# Nanobody mutations against a DUF4376 protein

A tryptophan, one helical turn from a lysine, is the landmark of this binding site on a DUF4376 domain-containing protein from Alphaproteobacteria. The site is largely helical and mixes charged side chains with hydrophobic ones. Our binder is a nanobody, and each variant adds a mutation to the current lead, the best design so far. All structures and outcomes here come from computation, and none was measured in an experiment.

Target sequence: MSIITIRPKTPTGADVNAERDRRLHMQPFTVAGYNATIVVEGDASDRQNLLALGTIAQGMIEAGSTDLMQYRDGANVVHALTPAQMHELWMKGAALISAVSRASWLLKDDPNGIPADFAEDSYWPA

Starting nanobody: QVQLQESGGGLVQAGGSLRLSCTTSGRTSGIIFVSWFRQAPGEEREFVGAIILSDGSTYYADSVKGRFTISRDNAKNTFYLQMNSLKTEDTAVYYCAAVISFSDGDDEGLSIYWGQGTQVTVSS

Here is the predicted structure of the unmutated complex.
């Protein structure tokens, strides 16, 4: 009797990267003194834009500027943020990116190989 | 691998005007914003203003707002700082900085490239 063995797909680093990107996509943020939710798209282009705006915001804070900064979110809503609010958005976004990226590294570097259930919430930040 | 060169500095009387240029060369395609800073002797570098390349938005320190204007000439890879109504407090070495984003699969970040600076001296 022949037995056909079907092996489960072994997760790859690319599979973990796709889950990482899903967890960064379209994430809601709030910042102090601003009474709307900001939905950050979270793709590479948006992350670079947030880094740029956060860096400029730091310079504006240090220079005492209160000019509003414009951020277009993932839902195409334009938010007018103070430099302090823009900086807080960047800080919160960076914290999420750092936490999610670290979770992805731990999964990819697991000495027992990437767990088959790598997408379960327990492996990723809340 | 981006080089920046400031030019246009010099001596000018208070109330006068001066236009600084920041010419970028090398791998300029990733520049996301250009910022101007200044440093007076014995002081830390301070933010003057910035221009975001994607939409042309500009931001300024309160001390220069209304007097200084940042613009770009895409054809020449050049950014300008137009300084009007100059004051003796504006005396400093002026630097441009180009902030370039990078993405390397799992890594994202930015690199900052500085020019060597150009002296602006405002006499009373």
């Amino acid at each position: 009797m022949s037995i056909i063995t079907i092996r489960p797909k072994t997760p790859t680093g690319a599979d973990v990267n796709a889950e990482r990107d899903r967890r960064l996509h379209m994430q809601p943020f709030t910042v102090a003194g601003y009474n709307a939710t900001i939905v950050v798209e979270g793709d590479a282009s948006d992350r670079q834009n947030l880094l740029a705006l956060g860096t400029i915001a730091q310079g504006m804070i240090e220079a005492g500027s209160t000019d509003l900064m414009q951020y277009r979110d993932g839902a195409n809503v334009v938010h007018a943020l103070t430099p302090a609010q823009m900086h807080e958005l960047w800080m919160k976004g960076a914290a999420l990116i750092s936490a999610v990226s670290r979770a992805s590294w731990l999964l990819k570097d697991d000495p027992n190989g990437i767990p088959a259930d790598f997408a379960e919430d327990s492996y990723w930040p809340a | 691998q981006v080089q920046l060169q400031e030019s246009g500095g010099g001596l000018v009387q208070a109330g006068g005007s001066l236009r600084l240029s920041c010419t970028t060369s090398g791998r300029t395609s990733g520049i996301i914003f250009v910022s101007w800073f200044r440093q007076a002797p014995g002081e830390e570098r301070e933010f003057v203003g910035a221009i975001i390349l994607s939409d042309g938005s500009t931001y300024y320190a309160d001390s220069v707002k209304g007097r200084f204007t940042i613009s770009r000439d895409n054809a020449k890879n050049t950014f300008y700082l137009q300084m009007n109504s100059l004051k003796t407090e504006d005396t400093a070495v002026y630097y441009c900085a180009a902030v370039i984003s990078f993405s390397d699969g799992d890594d994202e970040g930015l690199s900052i490239y500085w020019g060597q600076g150009t002296q602006v001296t405002v006499s009373s």

Residues are numbered sequentially along each chain, with no antibody numbering scheme.

Variant 1. In the computational model, does E108A tighten or loosen the complex? Result: it loosens the modelled complex. Glu108, in the binder's CDR3 loop, lies against target Arg47 and forms a salt bridge with it. Alanine has neither the reach nor the charge to do so, a likely cause of the loss, though its own placement is too uncertain to interpret.

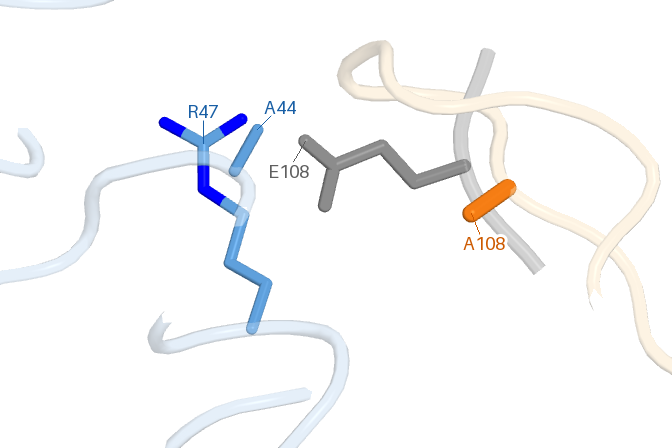
E108A near target Ala44 and Arg47, with the old side chain in gray, the new one in orange and target residues in blue. In every panel, a dashed line is a polar contact in that particular model; the text follows the consensus of the predictions, so the two can differ.

Variant 2. True or false: S101F would outperform the current lead. Result: true, it is predicted to bind better, and it becomes the lead. Ser101 in CDR3 touches target Gln48 and hydrogen-bonds to it. Phenylalanine gives up that bond but keeps the contact and also reaches target Leu51. The extra hydrophobic burial seems to be worth more than the polar bond.

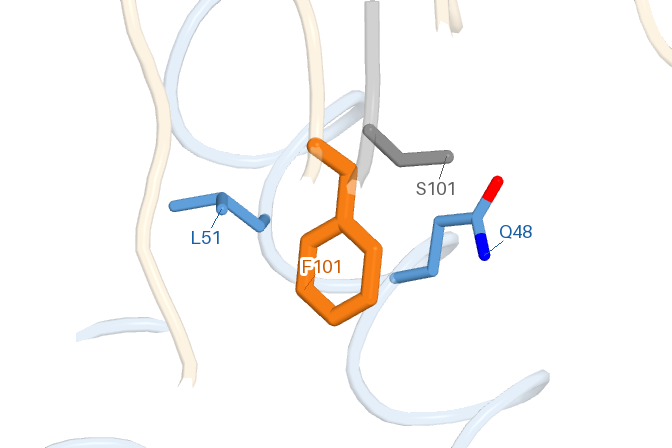
S101F with target Gln48 and Leu51.

Variant 3. Following I32H, how does the binder compare with the current lead? Result: it is predicted to bind worse. Ile32 in CDR1 rests on target Gln48 and Ala52. Histidine gains a hydrogen bond to the glutamine but loses the alanine, which suggests that nonpolar fit matters more here.

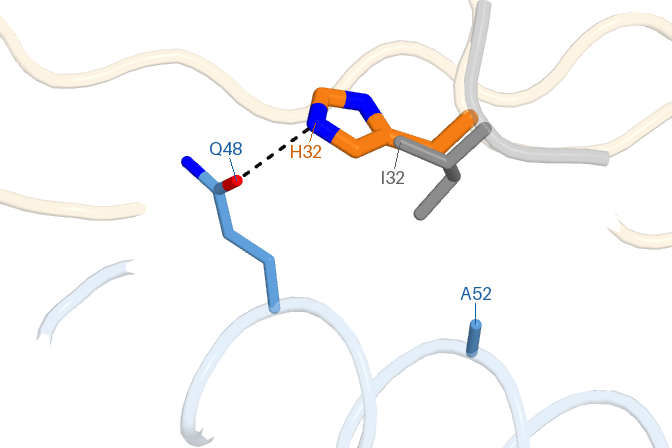
I32H with target Gln48 and Ala52.

Variant 4. Does D106N improve binding, or is it a liability? Result: neither, it is about neutral in the model, and the lead keeps its aspartate. Asp106 in CDR3 makes a hydrogen bond to target Asn17 and a salt bridge to target Lys108. Asparagine exchanges these for a hydrogen bond to the lysine, so a similarly shaped polar group can apparently stand in for the charge.

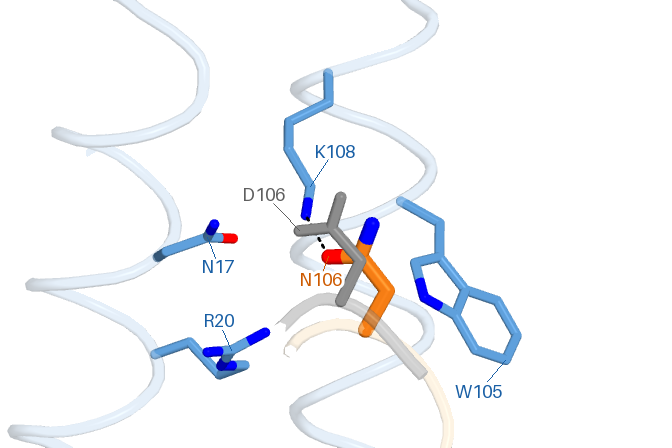
D106N among target Asn17, Arg20, Trp105 and Lys108.

Variant 5. Is Y59P worse at binding than the current lead? Result: yes, it is predicted to be far worse. Tyr59 in CDR2 covers a hydrophobic patch made of target Leu53, Ile56, Met60 and Met69. The proline variant yields no reliable geometry. Losing the large ring probably hurts, and proline may also distort the backbone.

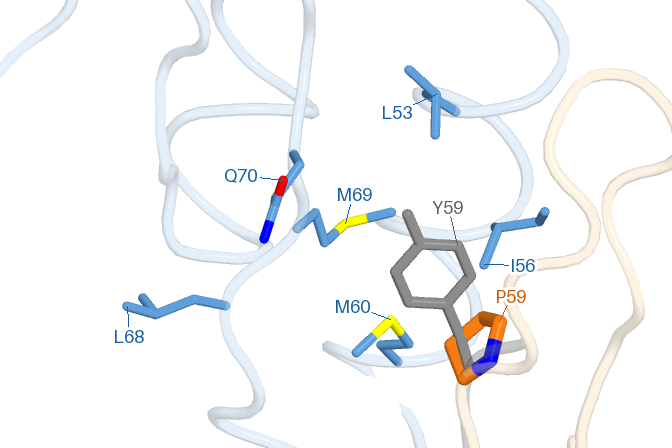
Y59P with target Leu53, Ile56, Met60 and Met69.

Variant 6. Would Y59F count as an affinity-maturing change? Result: no, computed affinity stays about flat, and the tyrosine is retained. Phenylalanine covers the same target residues: Leu53, Ile56, Met60 and Met69. It lacks only the hydroxyl, so the ring appears to do most of the work.

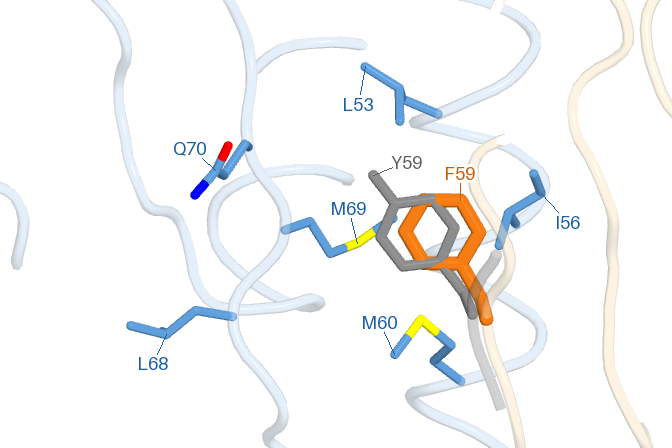
Y59F with target Leu53, Ile56, Met60 and Met69.

Variant 7. Does L110F tighten or loosen the modelled complex? Result: it tightens it greatly in the model, making S101F+L110F the lead. At this CDR3 position, leucine and phenylalanine both lean on target Leu51. Elsewhere, binder Ile32 now reaches that same leucine and binder Ile52 meets target Ala52, while binder Tyr60 loses a backbone hydrogen bond to target Ser65. The larger ring may seat the nanobody more snugly against the helix, although its own contacts do not explain so large a gain.

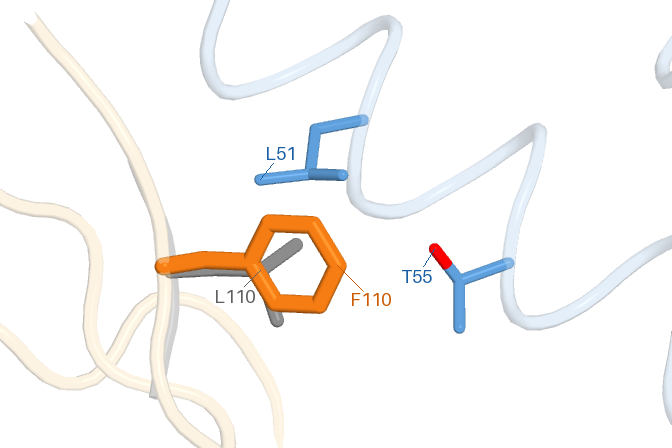
L110F with target Leu51 and Thr55.

Variant 8. True or false: E108Y would outperform the current lead. Result: false, it is predicted to underperform by a wide margin. Tyrosine still lies along target Arg47, but a hydrogen bond replaces the glutamate's salt bridge. Together with the alanine result, this points to negative charge as the valuable feature.

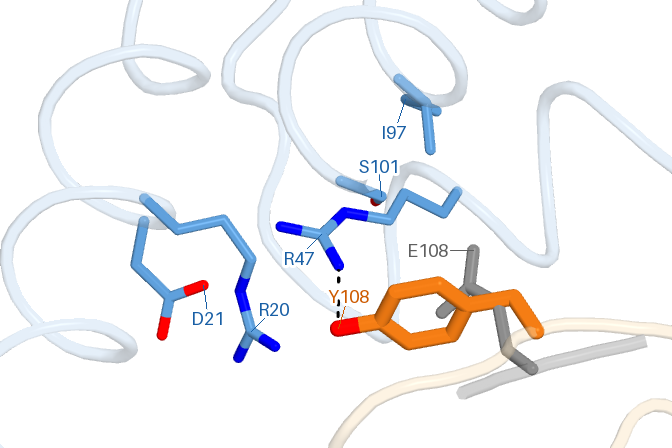
E108Y near target Arg20, Asp21, Arg47 and Ile97.

Variant 9. After Y59M, how does binding compare with the current lead? Result: it is computed to be much worse. In this lead, binder Tyr59 also hydrogen-bonds to the backbone of target Gln70. Methionine keeps target Leu53, Ile56 and Met60 but loses both Met69 and that bond, while binder Ser54 gains a hydrogen bond to target Asn49. Since phenylalanine is tolerated in the earlier lead, the patch seems to need a broad, flat ring as well as hydrophobicity.

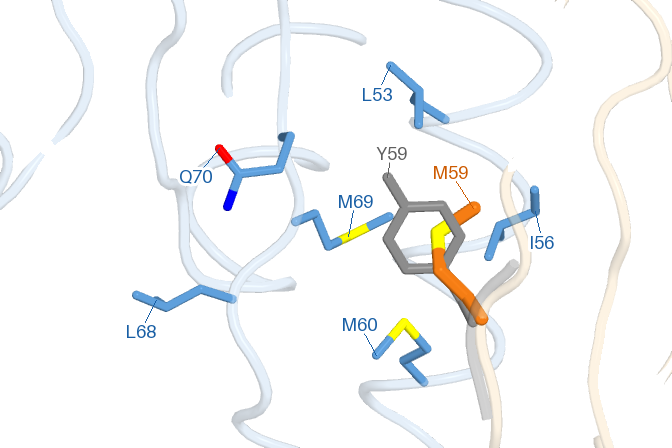
Y59M with target Leu53, Ile56, Met60, Met69 and Gln70.

Variant 10. Is D106T an improvement or a liability? Result: it is a predicted liability. The aspartate's bonds to target Asn17 and Lys108 disappear, and threonine only grazes target Arg20, Trp105 and Lys108. Its hydroxyl sits closer to the backbone than asparagine's amide does, and may be unable to reach a partner.

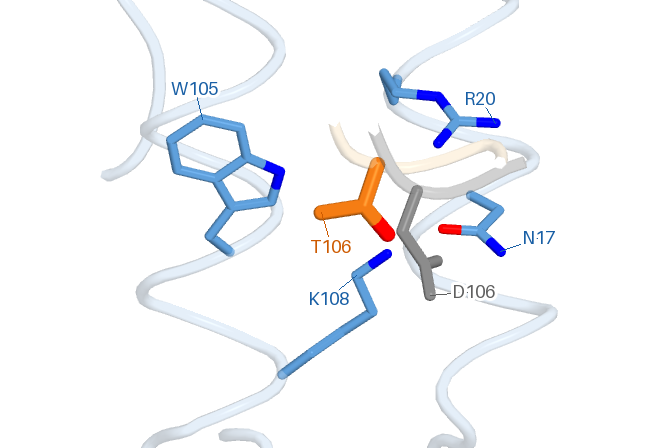
D106T among target Asn17, Arg20, Trp105 and Lys108.

Variant 11. Is S54V worse at binding than the current lead? Result: no, the two are comparable in the model, and the serine stays. Ser54 in CDR2 just brushes target Asn49, and valine makes no lasting contact, as befits a peripheral position. Binder Tyr59 also loses its hydrogen bond to target Gln70, another sign that this bond contributes little.

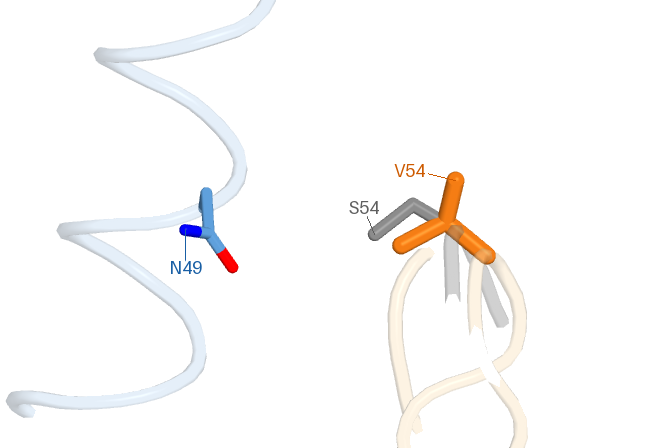
S54V near target Asn49.

Variant 12. Would D106I mature affinity? Result: no, it erodes predicted affinity. Isoleucine settles against target Trp105, the landmark tryptophan, but its side chain cannot bond to target Asn17 or Lys108. The hydrophobic contact apparently does not repay the lost polar ones.

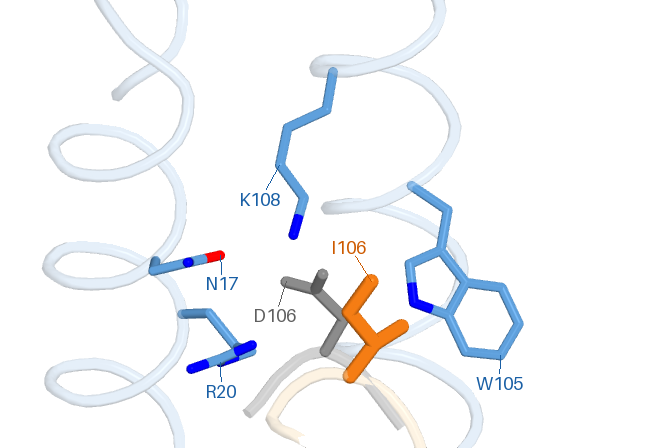
D106I among target Asn17, Arg20, Trp105 and Lys108.

Variant 13. Does I32H, now on the S101F+L110F lead, tighten or loosen the complex? Result: it loosens the modelled complex severely. Binder Ile32 here touches target Gln48, Leu51 and Ala52, whereas histidine offers only a hydrogen bond to the glutamine. Binder Ile52 also leaves target Ala52, and binder Tyr59 loses its bond to target Gln70, though binder Tyr60 regains its bond to target Ser65. The penalty may be larger this time because there is more packing to disrupt.

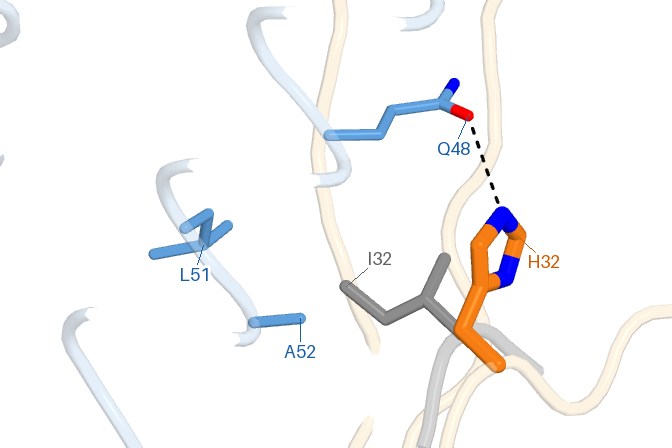
I32H with target Gln48, Leu51 and Ala52.

Variant 14. True or false: I32T would outperform the current lead. Result: false, it is expected to underperform. Threonine is branched like isoleucine but smaller and more polar. It loses target Leu51 and only skims target Gln48 and Ala52, again suggesting a need for nonpolar bulk.

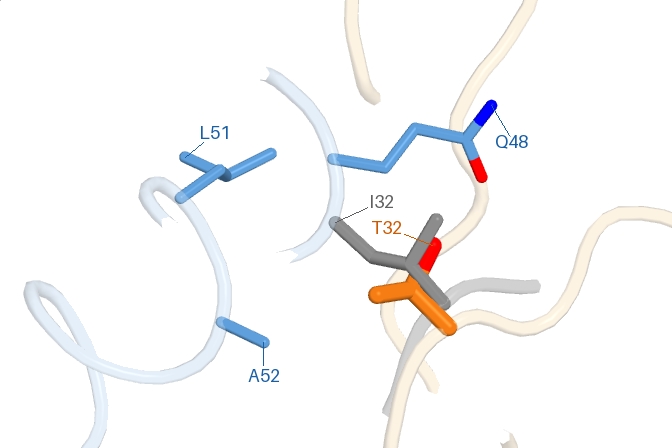
I32T with target Gln48, Leu51 and Ala52.

Variant 15. Following F33V, how does the binder compare with the current lead? Result: it is predicted to bind better and takes over as the lead. Phe33 in CDR1 contacts target Ala52, Thr55 and Ile56, and valine keeps all but the threonine. In CDR3, binder Val99, Asp107 and Phe110 gain contacts with target Leu51, Trp105 and Trp90 respectively, while the binder's framework residue Phe47 loses target Ala63. A smaller side chain may let CDR3 settle closer to the target.

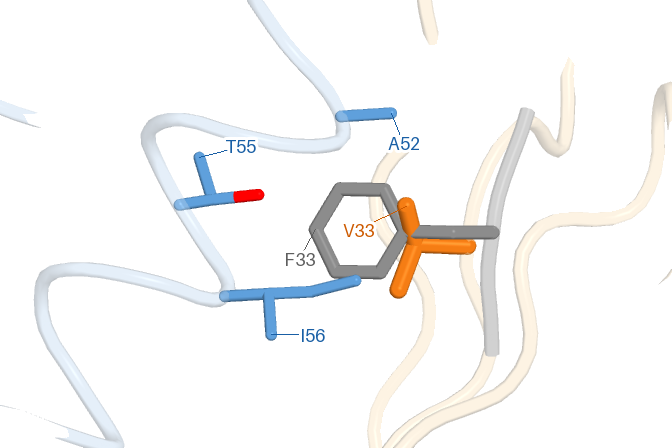
F33V with target Ala52, Thr55 and Ile56.

The best design overall is F33V+S101F+L110F. It is predicted to bind far better than the starting nanobody, and its interface is modelled with confidence.

Final nanobody: QVQLQESGGGLVQAGGSLRLSCTTSGRTSGIIVVSWFRQAPGEEREFVGAIILSDGSTYYADSVKGRFTISRDNAKNTFYLQMNSLKTEDTAVYYCAAVIFFSDGDDEGFSIYWGQGTQVTVSS

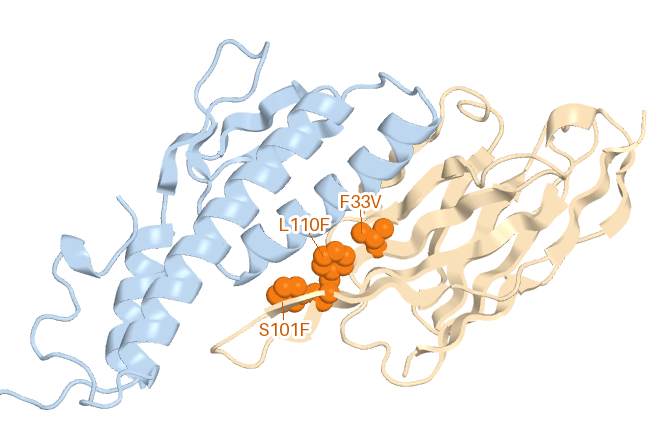
The final complex, with the target in pale blue, the binder in pale orange and the side chains of F33V+S101F+L110F as orange spheres.

What does this target want from a binder? The predictions favor a well-fitted hydrophobic cover for the target's helical stretch from Gln48 to Met60. On the binder, that means phenylalanines at 101 and 110 around target Leu51, isoleucine at 32, a compact valine at 33, and an aromatic ring, tyrosine or phenylalanine, at 59. Binder Phe47, Ala50, Ile52 and Val99 complete this surface, though no variant tests them.

At the charged part of the site, the predictions favor a glutamate at binder position 108 facing target Arg47, and aspartate or asparagine at binder position 106 within bonding distance of target Lys108. Binder position 54 appears to matter little. The binder substitutions they argue against are histidine or threonine at 32, proline or methionine at 59, threonine or isoleucine at 106, and loss of the negative charge at 108.